# A nanobody against a rhodanese-like domain, mutation by mutation

The surface this nanobody covers is a patch of helices and loops on a rhodanese-like domain-containing protein from a Saprospiraceae bacterium. It mixes charged side chains with small and hydrophobic ones.

Target sequence: MILSCKEQKTATAPDLQNAENAPAFNTDIDIPTAKNMIAQSPKIVLLDVRTPEEIALGKIGDAVEIDITSPDFNEKVAALDKSKEYIVYCAAGGRSAKAVHMMKELGFDKTYNLKAGYTGWAKAQ

Starting nanobody: QVQLVESGGGLVQAGGSLRLSCAASGSIISINDMGWYRQAPGKQRELVAAIYSDGSTLYADSVKGRFTLSRDNAKNTVYLQMNSLKPEDTAVYYCNVIEPPGYWGQGTQVTVSS

The two are predicted to dock like this:
């Protein structure tokens, strides 16, 4: 009679029914995945690590711009909010993979590398 | 460290052509992302053309169809073929390795007279 109350506090939800619901942090993602993540999570931050001259020719949305080739890259990245999720991109994925690695060393645990970069993004629009 | 040497600049009449070269002298760097930039007096530096690690290219709208970027990885050299040159192409042209920490050449002057 009175024991039935205890059974309601255990969530028996198969809350892990699909391991593919979100990509693992600190991994490469493709363009369709990035588009879905941006659409579903307006708080996710786009981080463009290209040079200002490259960015002048176009960028993704309102991306935060921190040039990885600048000597102040680590200082500027360290000032970012570590609790947020980041999609990090460059032109073709190489520089941004390095950026994700450096960000992990700076205490950022919620990052994704856009493997196709801006060149892939622009083609997919 | 890595040294970049631009060459091939000069004075040319409008409608003429020039070919710029950028040779890397260091042997410890992989040249995956390379760019040509230009700066005219009193203007901000701008990207002219880039070639990326995946083979993709990017051109400024002002040079599309006139300039062609190519790369010879065996020689650690990139080339910029500039055709149908205009006076507004007059600038110092810089080669850049777009990798941390970033490597720039000294620049080569291109002057296009009308």

Every structure here is computed, and each mutation's effect is inferred from a modelled complex, with nothing measured. Numbering is sequential along each chain and follows no antibody scheme.

At the start, the binder's framework residues Y37, R45 and L47 meet target E53, and L47 also reaches E54 and L57. Its second binding loop, CDR2, lies against target E54, L57, A91, A92 and T119, while CDR1 and CDR3 both reach target R95. Each round mutates the incumbent, the best design so far, and is compared with it.

## Round 1: S to R at position 56

What does S to R at position 56 do to the strength of the complex?

Prediction: Weakens it. Binder S56, in CDR2, only grazes target T119. Arginine packs against T119 and hydrogen-bonds to it and to the backbone of target A116. These additions do not explain the setback, though confining a long, charged side chain may cost more than they repay. The starting design remains the incumbent.

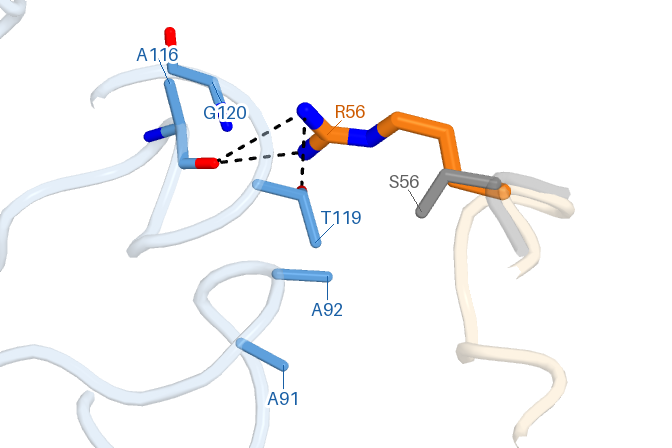
S to R at position 56 near target A116 and T119, with the old side chain gray, the new one orange and target residues blue. In every panel, a dashed line is a polar contact in that particular model; the description keeps to bonds found in a majority of the models.

## Round 2: D to W at position 54

Is D to W at position 54 beneficial, detrimental or neutral?

Prediction: Detrimental. Both side chains rest on target A92 from CDR2, but the surroundings change. Binder L58 moves from target L57 to Y118 and T119, and binder E99 gains contact with target R95. Salt bridges from binder D33 to target R95 and binder R45 to target E53 disappear. Tryptophan may be too bulky here, and it is dropped.

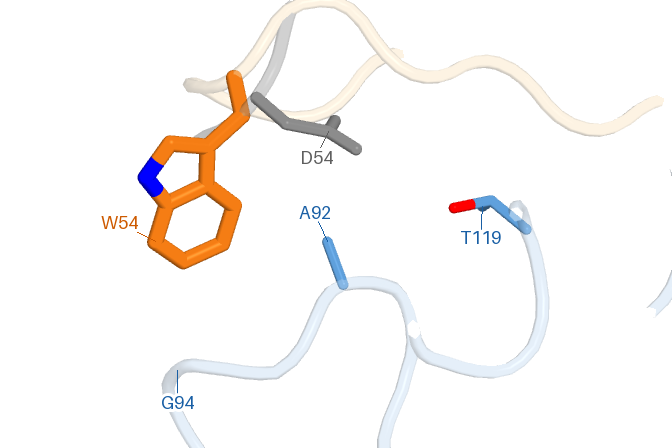
D to W at position 54, with target A92, G94 and T119.

## Round 3: S to T at position 56

With S to T at position 56, does binding drop?

Prediction: No, it holds steady. Threonine keeps the hydroxyl and adds a methyl group, yet brushes target T119 as lightly as serine does. The incumbent keeps its serine.

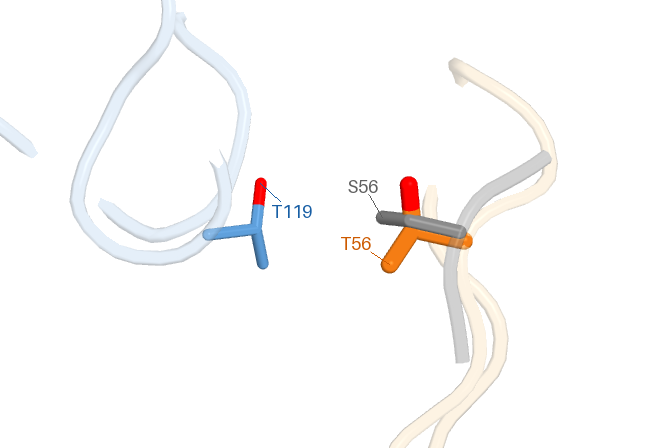
S to T at position 56, with target T119.

## Round 4: S to A at position 56

Which way does S to A at position 56 shift affinity?

Prediction: Neither way; affinity is likely unchanged. Alanine sits more snugly against target T119, and binder D54 gains a hydrogen bond to that residue. The serine hydroxyl seems dispensable, but removing it brings no clear advantage, so the incumbent stands.

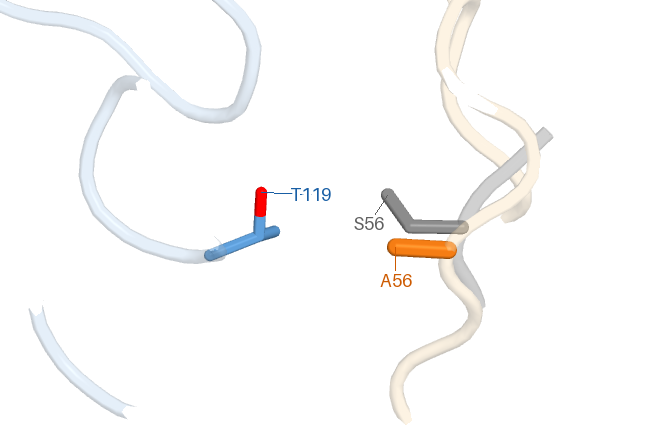
S to A at position 56, with target T119.

## Round 5: Y to L at position 52

Does Y to L at position 52 leave binding intact?

Prediction: No, it impairs binding severely. Binder Y52, in CDR2, hydrogen-bonds to target E54 and packs against A91, A92 and T119. Leucine is hydrophobic but has neither the flat ring nor the hydroxyl, and the variant finds no reliable placement on the target. Tyrosine stays.

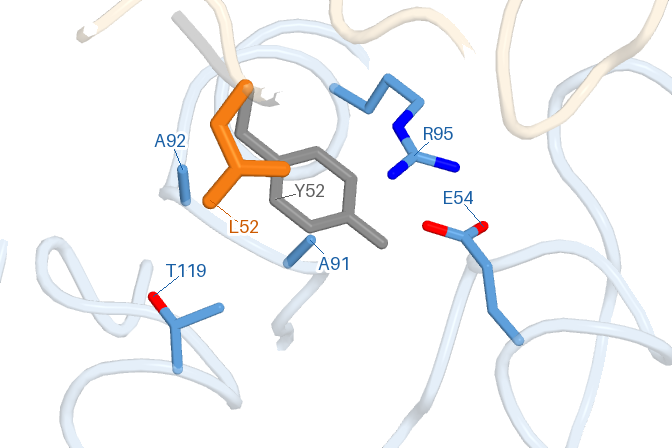
Y to L at position 52, laid onto the earlier design's pose, with target E54, A91, A92 and T119.

## Round 6: Y to T at position 52, D to F at position 54

How do Y to T at position 52 and D to F at position 54 affect the strength of the complex?

Prediction: They weaken it greatly, leaving its arrangement uncertain. Threonine is probably too short to span target E54, A91 and T119 as tyrosine does, and phenylalanine adds bulk where aspartate meets target A92. The two effects cannot be separated, and neither mutation is kept.

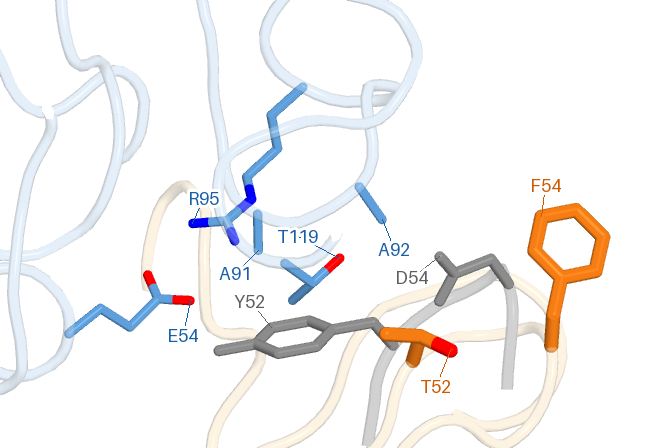
Y to T at position 52 and D to F at position 54, laid onto the earlier design's pose, with target E54, A92 and T119.

## Round 7: D to V at position 54

Which label fits D to V at position 54: beneficial, detrimental or neutral?

Prediction: Beneficial. Valine touches target A92 more lightly than aspartate does, while binder L58 gains packing on target Y118. Binder I98 loses contact with target R95, and the salt bridges from binder D33 and R45 vanish. Tryptophan removes those same bridges, so their loss alone cannot decide the outcome. A compact, uncharged side chain may simply suit the nonpolar A92 better. This variant becomes the incumbent.

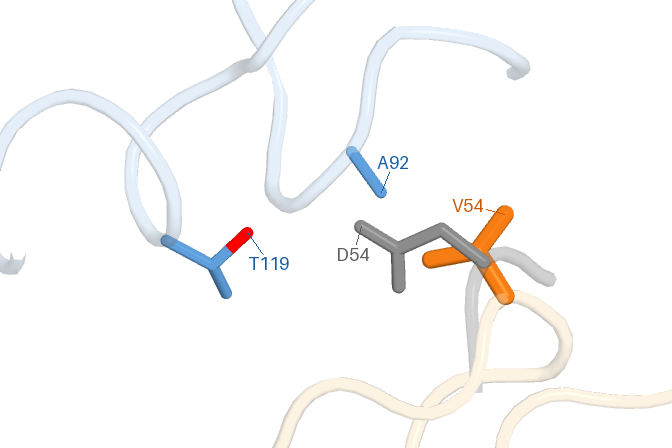
D to V at position 54, with target A92 and T119.

## Round 8: L to D at position 58, Y to M at position 59

With L to D at position 58 and Y to M at position 59, does binding drop?

Prediction: Yes, steeply, and no dependable binding arrangement emerges. In the incumbent's CDR2, L58 lies against target Y118 and T119, while Y59 only skims target L57. Putting a charge into leucine's hydrophobic contact is a plausible cause, though methionine may contribute. Both mutations are discarded.

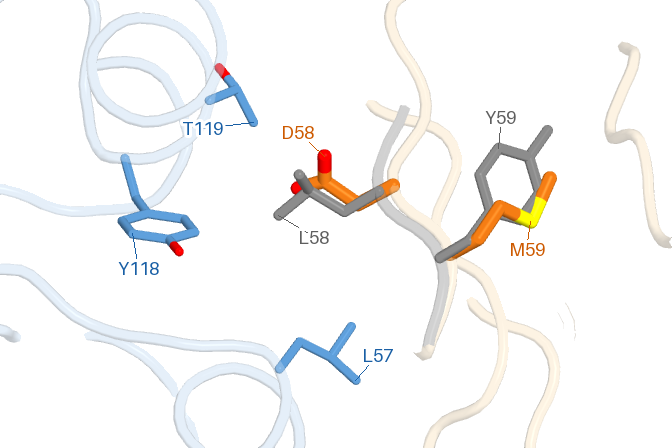
L to D at position 58 and Y to M at position 59, laid onto the earlier design's pose, with target L57, Y118 and T119.

## Round 9: Y to T at position 52, L to H at position 58

In which direction do Y to T at position 52 and L to H at position 58 move affinity?

Prediction: Sharply downward, with the binder's position unresolved. The pair removes the tyrosine that bonds to target E54 and puts a more polar residue where leucine meets target Y118 and T119. Either change could be responsible. The incumbent is unchanged.

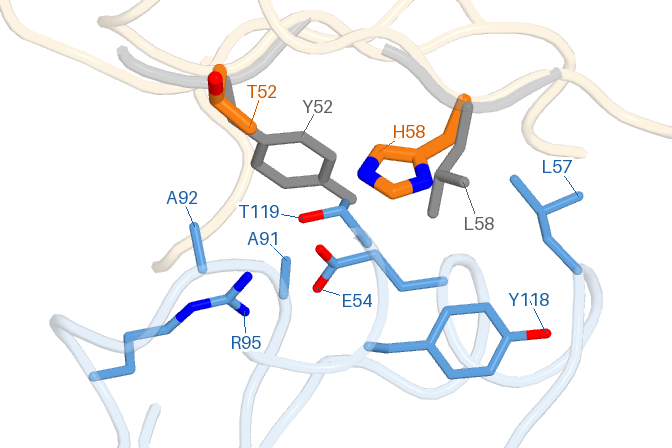
Y to T at position 52 and L to H at position 58, laid onto the earlier design's pose, with target E54, Y118 and T119.

## Round 10: Y to D at position 52

Does binding survive Y to D at position 52?

Prediction: No, it is badly impaired, and the complex has no trustworthy geometry. Aspartate lacks the ring that covers target A91 and T119. It would also bring negative charge toward target E54, which accepts tyrosine's hydrogen bond. The mutation is dropped.

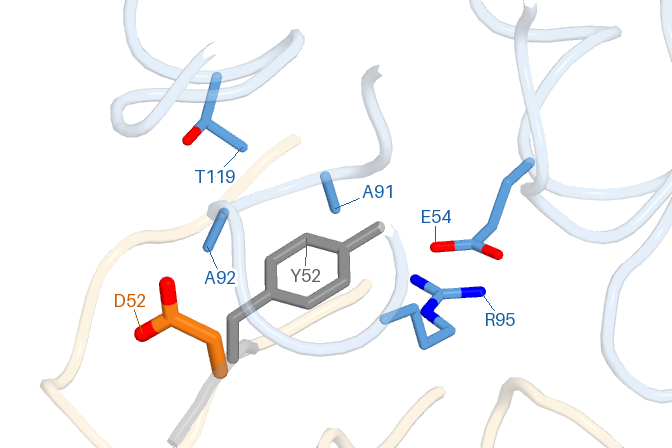
Y to D at position 52, laid onto the earlier design's pose, with target E54, A91 and T119.

## Round 11: Y to H at position 52

What does Y to H at position 52 do to the strength of the complex?

Prediction: Weakens it greatly, with no settled placement. Histidine is aromatic and can donate a hydrogen bond, but it is shorter and more polar. The site seems to need tyrosine's full reach to engage target E54 while covering A91 and T119. Y52 remains.

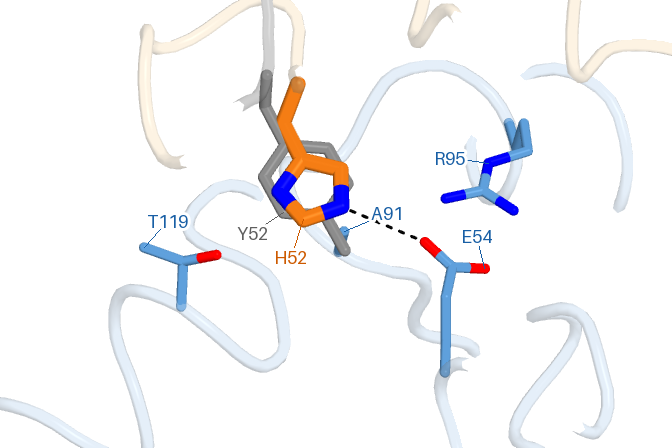
Y to H at position 52, with target E54, A91, R95 and T119.

## Round 12: I to N at position 98

Is I to N at position 98 beneficial, detrimental or neutral?

Prediction: Detrimental. Binder I98, in CDR3, packs on target E54, whereas asparagine leans on target R95. Polar contacts appear from binder Y37, R45 and E99 to target T51, E53 and K98, respectively. However, binder L58 leaves target Y118 and binder P100 leaves target T69. The lost nonpolar packing may outweigh the new bonds, and isoleucine is retained.

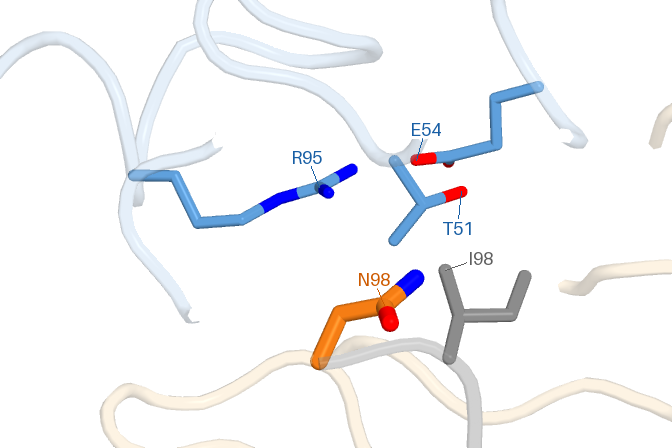
I to N at position 98, with target T51, E54 and R95.

## Round 13: S to I at position 53, P to K at position 101

With S to I at position 53 and P to K at position 101, does binding drop?

Prediction: No, it climbs. Position 53, in CDR2, has no consistent target contact before or after. In CDR3, lysine just reaches target E53, where proline has no lasting contact, and binder P100 loses its packing on target T69. Charge attraction may help, but these sparse contacts explain little, and neither mutation can take sole credit. Both enter the incumbent.

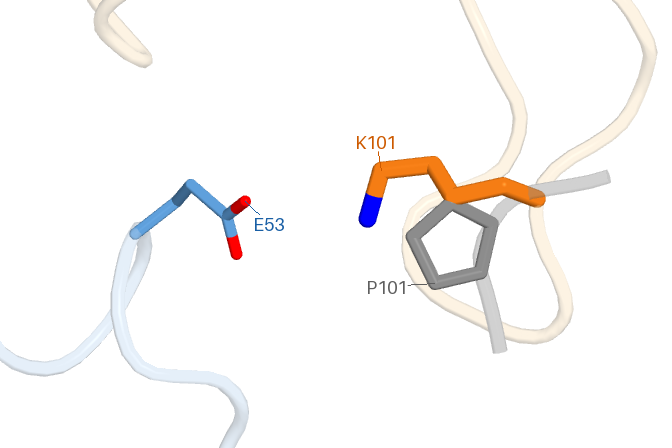
P to K at position 101, with target E53.

## Round 14: S to Q at position 56, L to S at position 58

Which way do S to Q at position 56 and L to S at position 58 shift affinity?

Prediction: Far downward. In this incumbent, binder S56 hydrogen-bonds to target T119; glutamine keeps the packing there but loses the bond. Serine at 58 gives up leucine's contacts with target Y118 and T119 and merely grazes L57. Binder E99 also leaves target R95. Lost hydrophobic cover is a plausible cause, although glutamine may share the blame. Neither is kept.

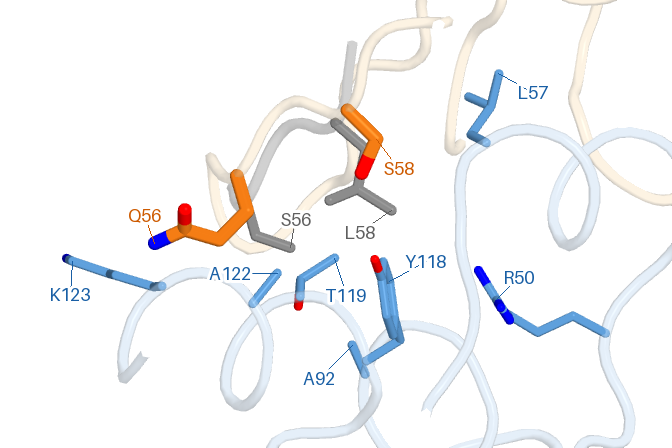
S to Q at position 56 and L to S at position 58, with target L57, Y118 and T119.

## Round 15: V to I at position 54

Does V to I at position 54 leave binding intact?

Prediction: Yes, essentially untouched. Valine now packs against target A92, and isoleucine does the same. Both are branched and nonpolar, and the extra carbon brings no evident benefit. The incumbent keeps valine.

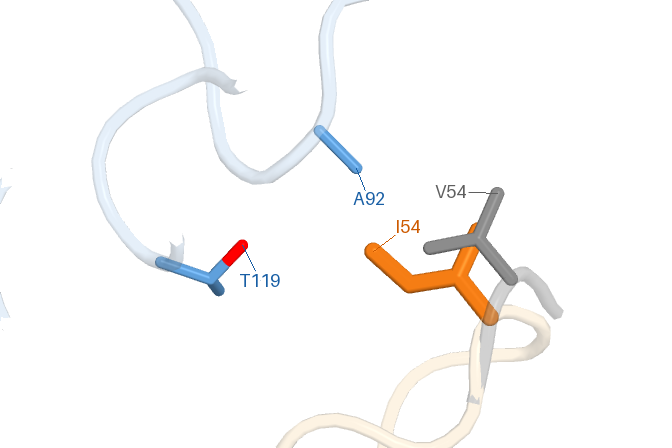
V to I at position 54, with target A92 and T119.

## Round 16: P to N at position 100

What does P to N at position 100 do to the strength of the complex?

Prediction: Strengthens it. Neither residue holds a steady target contact, but the flanking binder residues gain salt bridges: E99 to target R95 and K101 to target E53. Binder L58 also trades target T119 for L57. Removing proline's backbone constraint may let CDR3 align its charges better. This variant becomes the incumbent.

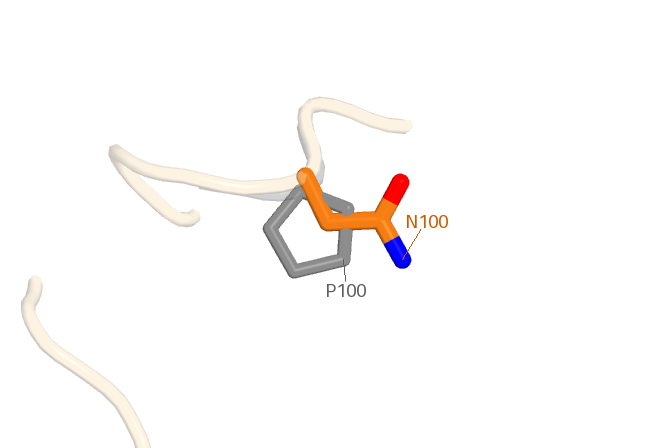
P to N at position 100, with no target residue close enough to be drawn.

## Round 17: Y to R at position 52, S to N at position 56

Is Y to R at position 52, together with S to N at position 56, beneficial, detrimental or neutral?

Prediction: Strongly detrimental, with no credible docked arrangement. Arginine could in principle pair with target E54, but it lacks the ring that lies against E54, A91 and T119. Asparagine also enlarges the side chain resting on target T119. Earlier rounds cast suspicion on losing tyrosine, though this pair does not isolate it. Both are rejected.

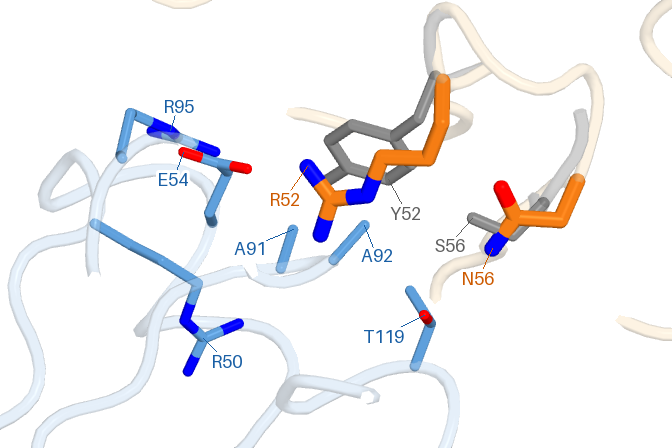
Y to R at position 52 and S to N at position 56, laid onto the earlier design's pose, with target E54, A91 and T119.

## The final design

The best design is the incumbent from round 16. It carries S to I at position 53, D to V at position 54, P to N at position 100 and P to K at position 101. It is predicted to bind far better than the start, and its interface is modelled with confidence.

Final nanobody: QVQLVESGGGLVQAGGSLRLSCAASGSIISINDMGWYRQAPGKQRELVAAIYIVGSTLYADSVKGRFTLSRDNAKNTVYLQMNSLKPEDTAVYYCNVIENKGYWGQGTQVTVSS

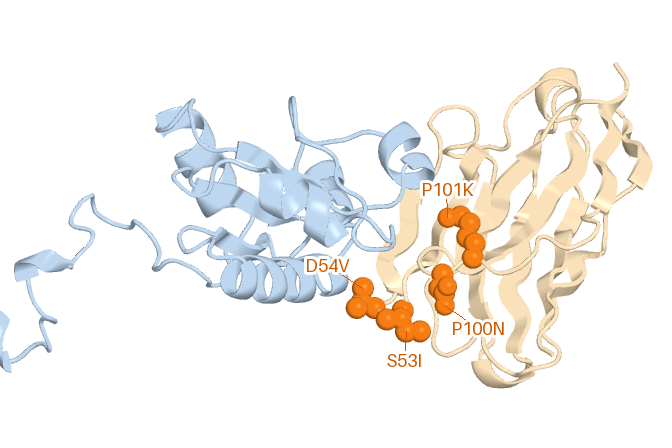
The whole final complex, with the target pale blue, the binder pale orange and side chains that differ from the start as orange spheres.

## What does this target want from a binder?

The predictions favor tyrosine at binder position 52, bonding to target E54 and covering A91 and T119. Every variant without it fares far worse. Around it they favor nonpolar packing: binder I98 on target E54, and binder L58 on target L57 and Y118, although L58 is never mutated alone. Framework Y37 and L47 also pack against the helix bearing target E53, but they go untested.

Position 54 does best with a branched nonpolar residue, valine or isoleucine, beside target A92. Position 56 accepts small side chains against target T119. In CDR3, the favored arrangement pairs binder E99 with target R95 and binder K101 with target E53, with asparagine replacing the proline between them.

The predictions argue against tryptophan at 54, arginine at 56, asparagine at 98 and, less certainly, polar residues at 58. They also caution against judging a design by its polar bonds alone, since a variant can gain them and fare worse, or lose them and improve.